Substitutions in a minibinder against a DUF3127 domain-containing protein

The target was a DUF3127 domain-containing protein.

Target sequence: MEIKGTIKKISATVQISERFRKREFVVEYASNPDYPQPLQFEMVQDRCELLDPFQEGQQVEISFDLRGREWTNPQGQVKYFNTLQAWKLVAEKSSANPAAPKPAKTETGPIPQEQPGWLENETSDDLPF

Starting minibinder sequence: GPPTFKDFQVAFDDLYDRDPDAAEEFVDILLSGTREDAYAFPKQQGGDISDAAVDAFYEERAQ

A model of the two together, with the target as the first chain:
Amino acid sequence: MEIKGTIKKISATVQISERFRKREFVVEYASNPDYPQPLQFEMVQDRCELLDPFQEGQQVEISFDLRGREWTNPQGQVKYFNTLQAWKLVAEKSSANPAAPKPAKTETGPIPQEQPGWLENETSDDLPF
Amino acid sequence: GPPTFKDFQVAFDDLYDRDPDAAEEFVDILLSGTREDAYAFPKQQGGDISDAAVDAFYEERAQ
């Protein structure tokens, strides 16, 4: 599935174990511009690095799978878990001009500064702002 | 002593080896679900991930 939106938040990579890592990010989806919808996506494993060249506020197209599971807890309550697992992220509008040298390489993309993250106070490559 | 984050990671990898899909779902519960569900889910998977090991994950994440 594919949607277009604006990156609202990029979280730090969470290293669960040596075998598994994941990185969450939020994209605002607004097919109706009066009602933007913040959608949380995840990248798993090596795909976590796909977020490295992107920044908050950037317009993107996201390719993802819908994942769902039904789980019954010990009390007999049935719960549903849904995940938006992204596998591709592309800039909707290129920030690089092909004819001009630009900071298209992220020498200061996400700047590692003392700003809060959800797992660490900052992600490794986040901008200070 | 109480379990460490390393003890959580070892137990998680054991679950991942037995059932990778369940392990991925457990991560979704850890990050987006309730603490109660994070305690209950791995016990239904036949694992030995204790409540204290789950607590160690959250304590590490809070740093």

All structures and effects on binding described here were computed, not measured.

The first mutant, L15F+Q44A, ranked about level with the starting design, which remained the parent sequence. Binder position 15, in helix 1, made no steady target contact as either leucine or phenylalanine. In helix 3, Gln44 had rested against target Trp71 and hydrogen-bonded to it and to the backbone of Thr72, whereas alanine only grazed Trp71. Those hydrogen bonds therefore appeared dispensable.

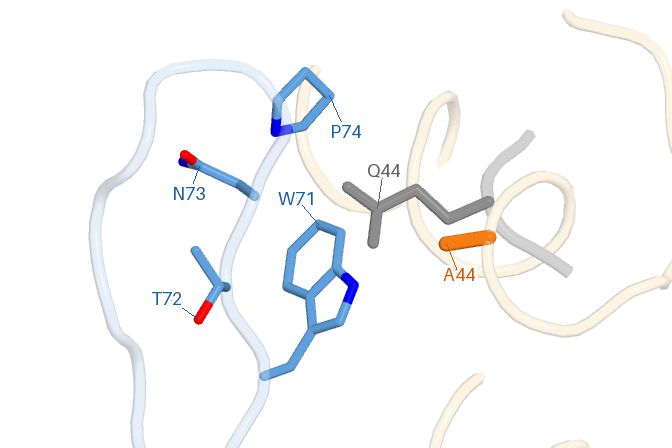
Q44A beside target Trp71, Thr72 and Pro74, with the old side chain in gray, the new one in orange and target residues in blue. Dashes in these pictures mark polar contacts in a single prediction; a bond that most other predictions lack is treated as absent in the text.

Q9M+D37N came out behind in the prediction and was dropped. In binder helix 1, Met9 kept the contact with target Ser17 and added Glu18. In helix 3, Asn37 still lay against target Trp71 but lost the packing and salt bridge that aspartate had made with Lys79. Removing that charge pair was a plausible cause, although the two substitutions were not separated.

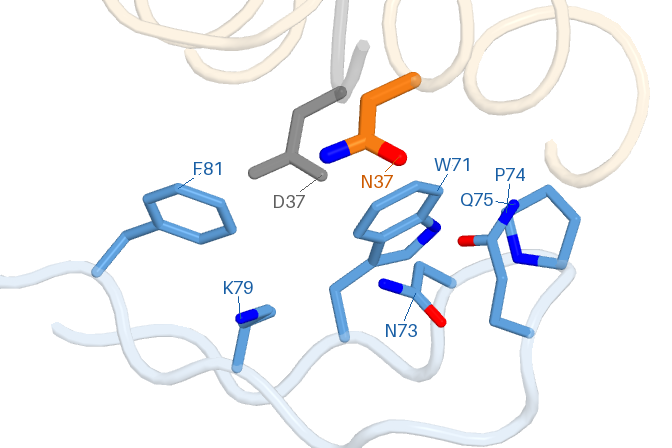
D37N among target Trp71, Asn73, Lys79 and Phe81.

With Q9S+Q44M, the ranking hardly moved and the parent sequence stood. Binder Ser9 stayed against target Ser17 and hydrogen-bonded to the backbone of Glu18. Binder Met44 gave up the glutamine's hydrogen bonds but packed against target Trp71 and Pro74, again suggesting that this position did not need a polar side chain.

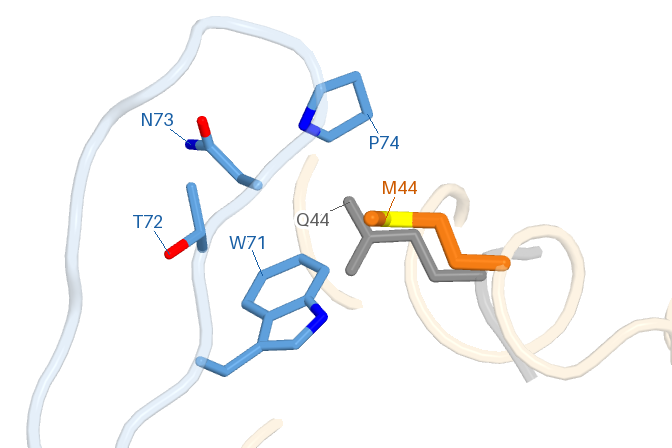
Q44M next to target Trp71, Thr72 and Pro74.

E24D was roughly even with the parent sequence and was not kept. In binder helix 2, Glu24 had touched target Phe20 and paired with Arg67. The shorter aspartate kept that salt bridge and added one to target Lys22, but left Phe20 and sat near the like charge of Glu42. These gains and losses may have cancelled.

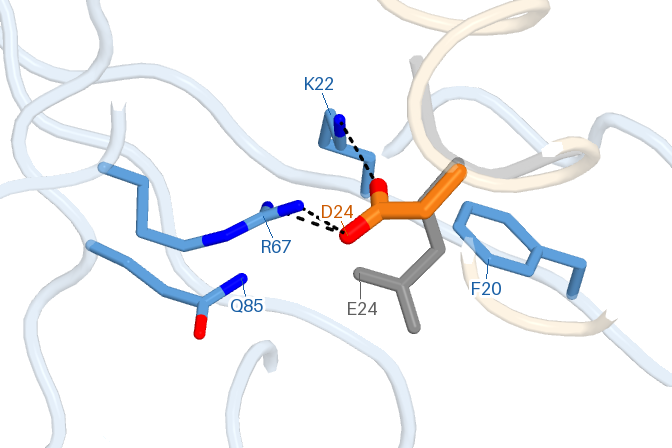
E24D with target Phe20, Lys22 and Arg67.

D13K+Y16E made no appreciable difference, so the parent sequence was retained. In helix 1, binder Asp13 had hydrogen-bonded to target Ser17 and leaned on Arg19; lysine lost both contacts and put a positive charge near the arginine. Binder Glu16, replacing a tyrosine that scarcely reached the target, formed a hydrogen bond to Ser17, a salt bridge with Arg19 and a contact with Phe20. One substitution may thus have compensated for the other.

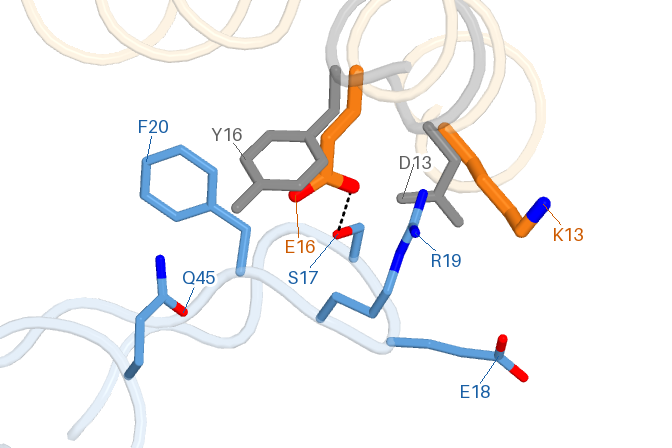
D13K+Y16E facing target Ser17, Glu18, Arg19 and Phe20.

The mutant V27Y+D28H ranked lower and was set aside. Val27 of binder helix 2 had nestled against target Ile16, Phe20 and Lys22, and the much larger tyrosine lost Phe20. Binder His28 hydrogen-bonded to target Lys22 and Glu42 but gave up the aspartate's salt bridge with Lys22 and hydrogen bond to Thr83. A poorer fit, the missing charge or both could have been responsible.

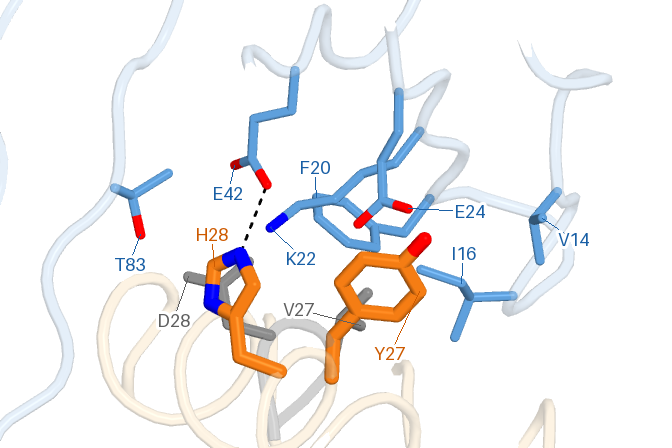
V27Y+D28H among target Ile16, Phe20, Lys22, Glu42 and Thr83.

S32Y+R61M came out ahead and became the parent sequence. Ser32 in binder helix 2 had only brushed the target, whereas tyrosine packed against target Glu24 and Phe81 and hydrogen-bonded to that glutamate. In helix 4, Met61 found target Val14, where arginine had made no lasting contact. Both substitutions extended the binder's coverage of the target's strands, so neither could be given sole credit.

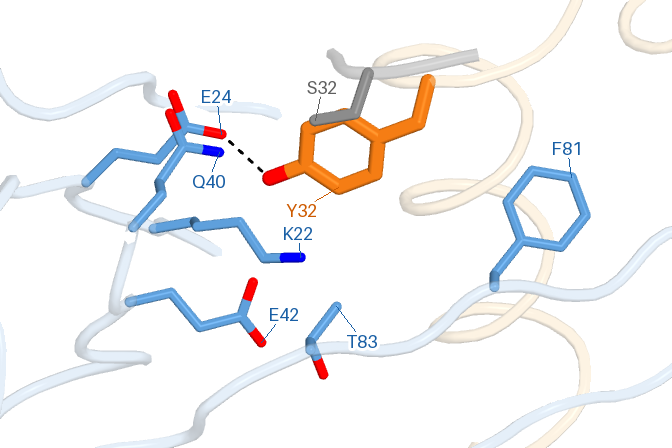
S32Y near target Glu24, Gln40 and Phe81.

V27I fell behind the new parent sequence. Like valine, isoleucine met target Ile16, Phe20 and Lys22, so the contacts did not explain the result. Taken with the earlier tyrosine mutant, it hinted that the site had little room for a larger side chain. Valine stayed.

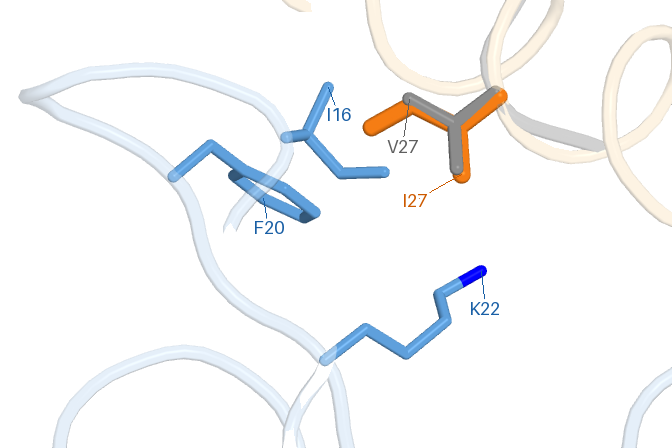
V27I against target Ile16, Phe20 and Lys22.

Y16E on its own left the ranking essentially unchanged and was not carried forward. Binder Tyr16 had rested on target Arg19 in this parent sequence, while glutamate only skimmed Arg19 and Phe20. A salt bridge to Arg19 formed from binder Asp13 instead, so another acid nearby may have had little to add.

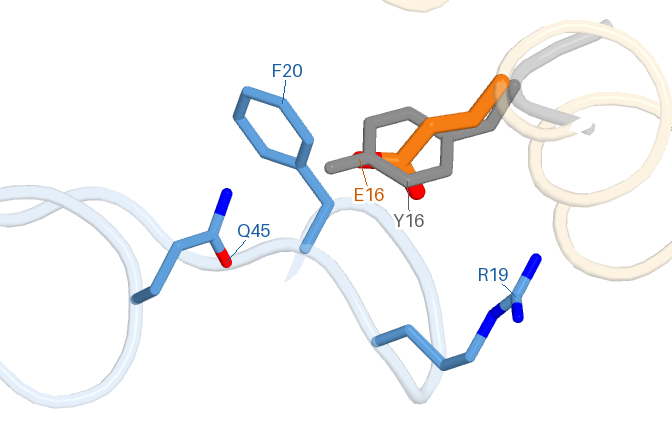
Y16E beside target Arg19, Phe20 and Gln45.

D13P+E24D ranked far lower and was discarded. The binder could not be placed on the target with confidence, leaving no new contacts to interpret. Because E24D had been tolerated in the starting design, suspicion fell on Pro13. Proline lacks the backbone amide hydrogen that a helix uses, and its side chain could not replace the aspartate's hydrogen bond to target Ser17.

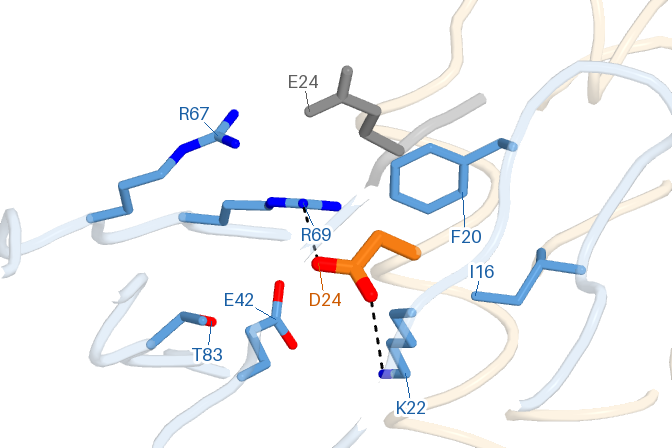
E24D with target Phe20, Lys22, Arg67 and Arg69.

The prediction placed F5S+K6R behind the parent sequence, which was kept. In binder helix 1, Phe5 had lightly touched target Gln15 and Ile16, and Lys6 had formed a salt bridge with target Glu18. Neither replacement held a steady contact, even though arginine preserved the charge. The loss of either the aromatic ring or the ion pair could have mattered.

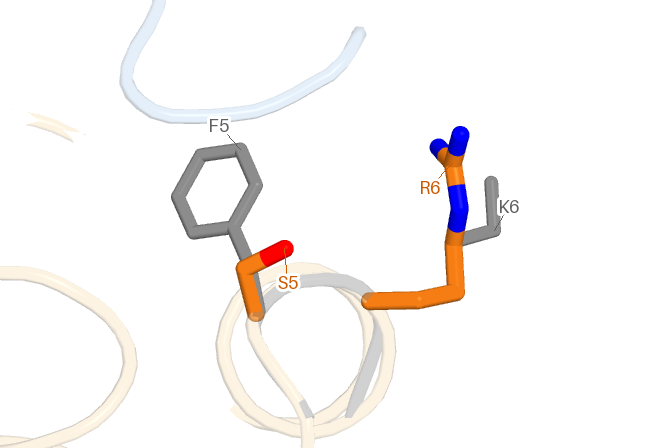
F5S+K6R, with the old binder laid onto the new pose and no target residue near enough to be drawn.

E25L+G47A ranked higher, and both substitutions were carried forward. Glu25 in binder helix 2 had packed against target Arg69 alone; leucine kept that contact and also reached Trp71 and Phe81, whose aromatic rings suit a nonpolar partner. Binder position 47, in a loop, had no steady target contact before or after. Leucine was the likelier contributor, though an effect of alanine on the loop could not be excluded.

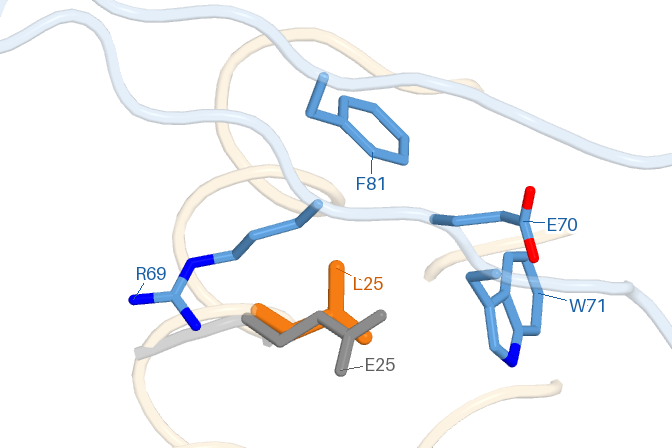
E25L among target Arg69, Trp71 and Phe81.

E36D finished about level and was not adopted. Neither acid at this position in binder helix 3 engaged the target steadily, consistent with the shortening having little effect.

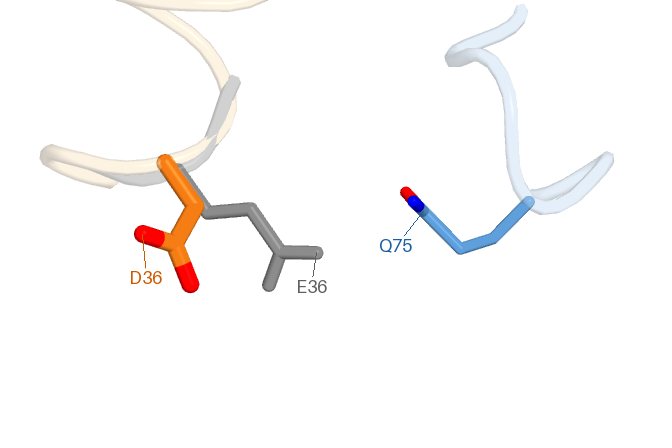
E36D with target Gln75.

The single substitution D13Q came out ahead in the prediction and entered the parent sequence. Binder Asp13 had by now been hydrogen-bonded to target Ser17 and to the backbone of Glu18 and Arg19, while resting against Arg19. Glutamine kept all of this and added packing against Ser17; elsewhere, binder Tyr32 gained a hydrogen bond to target Gln40. The longer, neutral amide probably fitted this turn of the target better, and it removed a negative charge from the vicinity of Glu18.

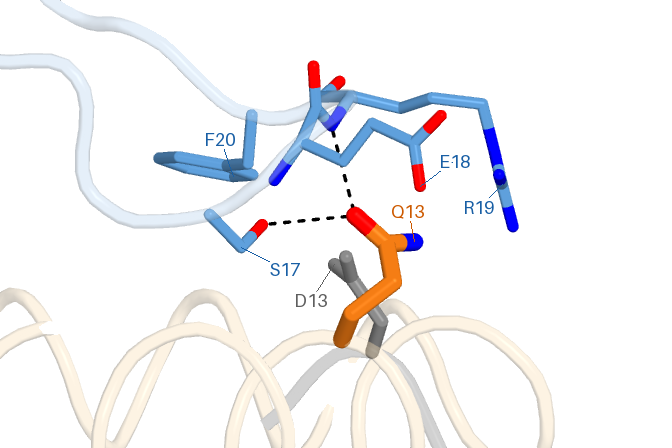
D13Q facing target Ser17, Glu18, Arg19 and Phe20.

Q13I ranked far lower, and glutamine was retained. Isoleucine still touched target Arg19 but lost the contact with Ser17 and all the glutamine's hydrogen bonds. As the only substitution, it tied the large drop to position 13, most likely because a branched hydrocarbon could not satisfy the polar groups of the target's turn.

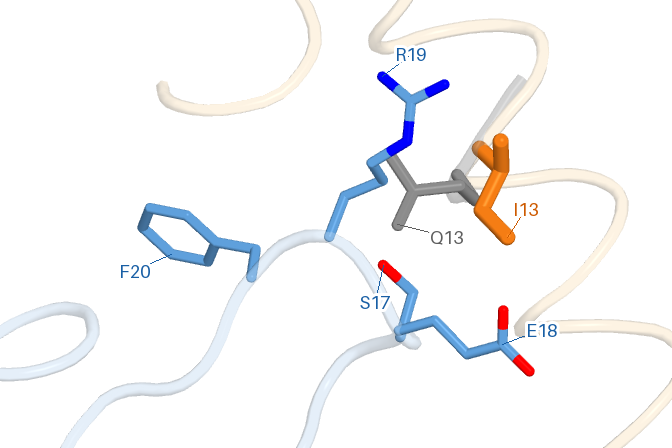
Q13I beside target Ser17, Glu18 and Arg19.

Q13D+R18K trailed the parent sequence and was dropped. The restored binder Asp13 hydrogen-bonded to target Ser17 and touched Arg19, but lacked the glutamine's packing against Ser17 and, in this model, its bonds to the target backbone. Binder position 18, in helix 1, had no steady contact as arginine or lysine, so the result agreed with the earlier preference for glutamine over aspartate.

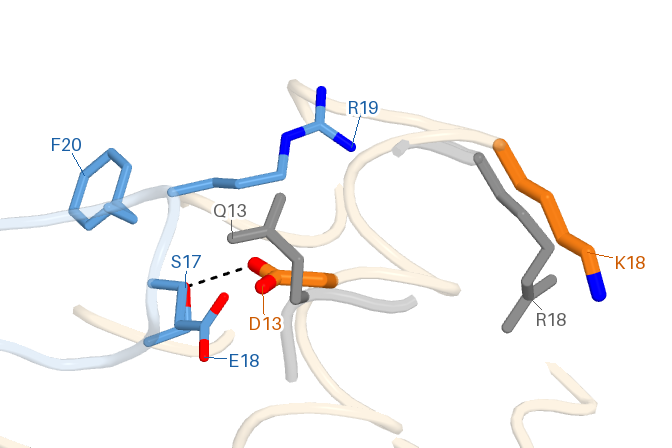
Q13D+R18K with target Ser17, Glu18, Arg19 and Phe20.

Q13N+D37I ranked lower and was not kept. Binder Asn13 preserved the hydrogen bond to target Ser17 but not those to the backbone of Glu18 and Arg19. Binder Ile37 packed against target Trp71 and Phe81 at the expense of the hydrogen bond to Asn73 and the salt bridge with Lys79. Both positions lost polar contacts, and their shares in the decline could not be separated.

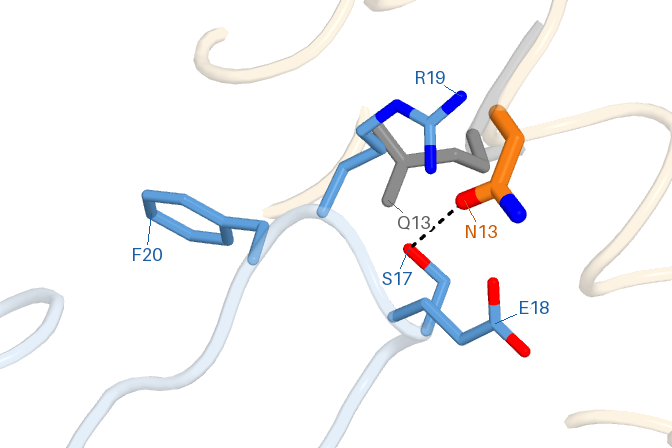
Q13N near target Ser17, Glu18 and Arg19.

The best design overall carried D13Q+E25L+S32Y+G47A+R61M. It ranked far higher than the starting design, and its interface was predicted with confidence.

Final sequence: GPPTFKDFQVAFQDLYDRDPDAAELFVDILLYGTREDAYAFPKQQGADISDAAVDAFYEEMAQ

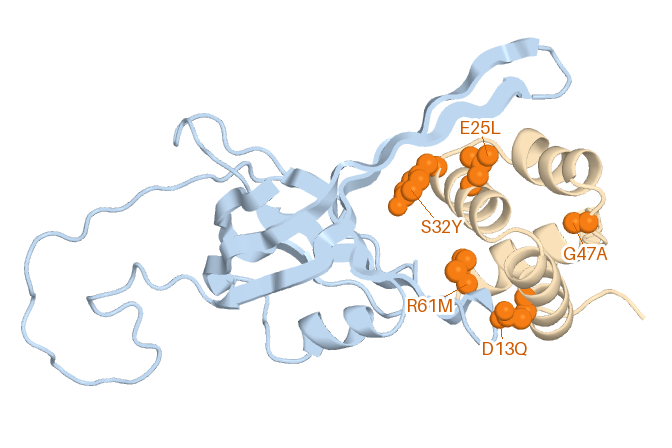
The whole final complex, with the target in pale blue, the binder in pale orange and side chains that differ from the start as orange spheres.

The predictions favored a binder that met the target's Ser17 to Arg19 turn with hydrogen bonds and its exposed aromatic residues with nonpolar side chains. At binder position 13, glutamine did best of the residues tried. Binder Phe12, never varied, and the compact Val27 covered target Ile16 and Phe20, while binder Leu25, Ile29 and Phe41 covered the patch formed by target Trp71 and Phe81. Tyrosine at 32 and methionine at 61 widened the interface, although they, like Leu25, were assessed only in double mutants. Around this packing, acids at binder positions 17, 24, 28 and 37 paired with the target's Arg19, Lys22, Arg67, Arg69 and Lys79. Binder positions 15, 36 and 44 tolerated the changes tried. The predictions argued against isoleucine at 13 or 27 and, less directly because other substitutions accompanied them, against proline at 13, tyrosine at 27, replacing Phe5 and Lys6 together, and removing the negative charge at 28 or 37.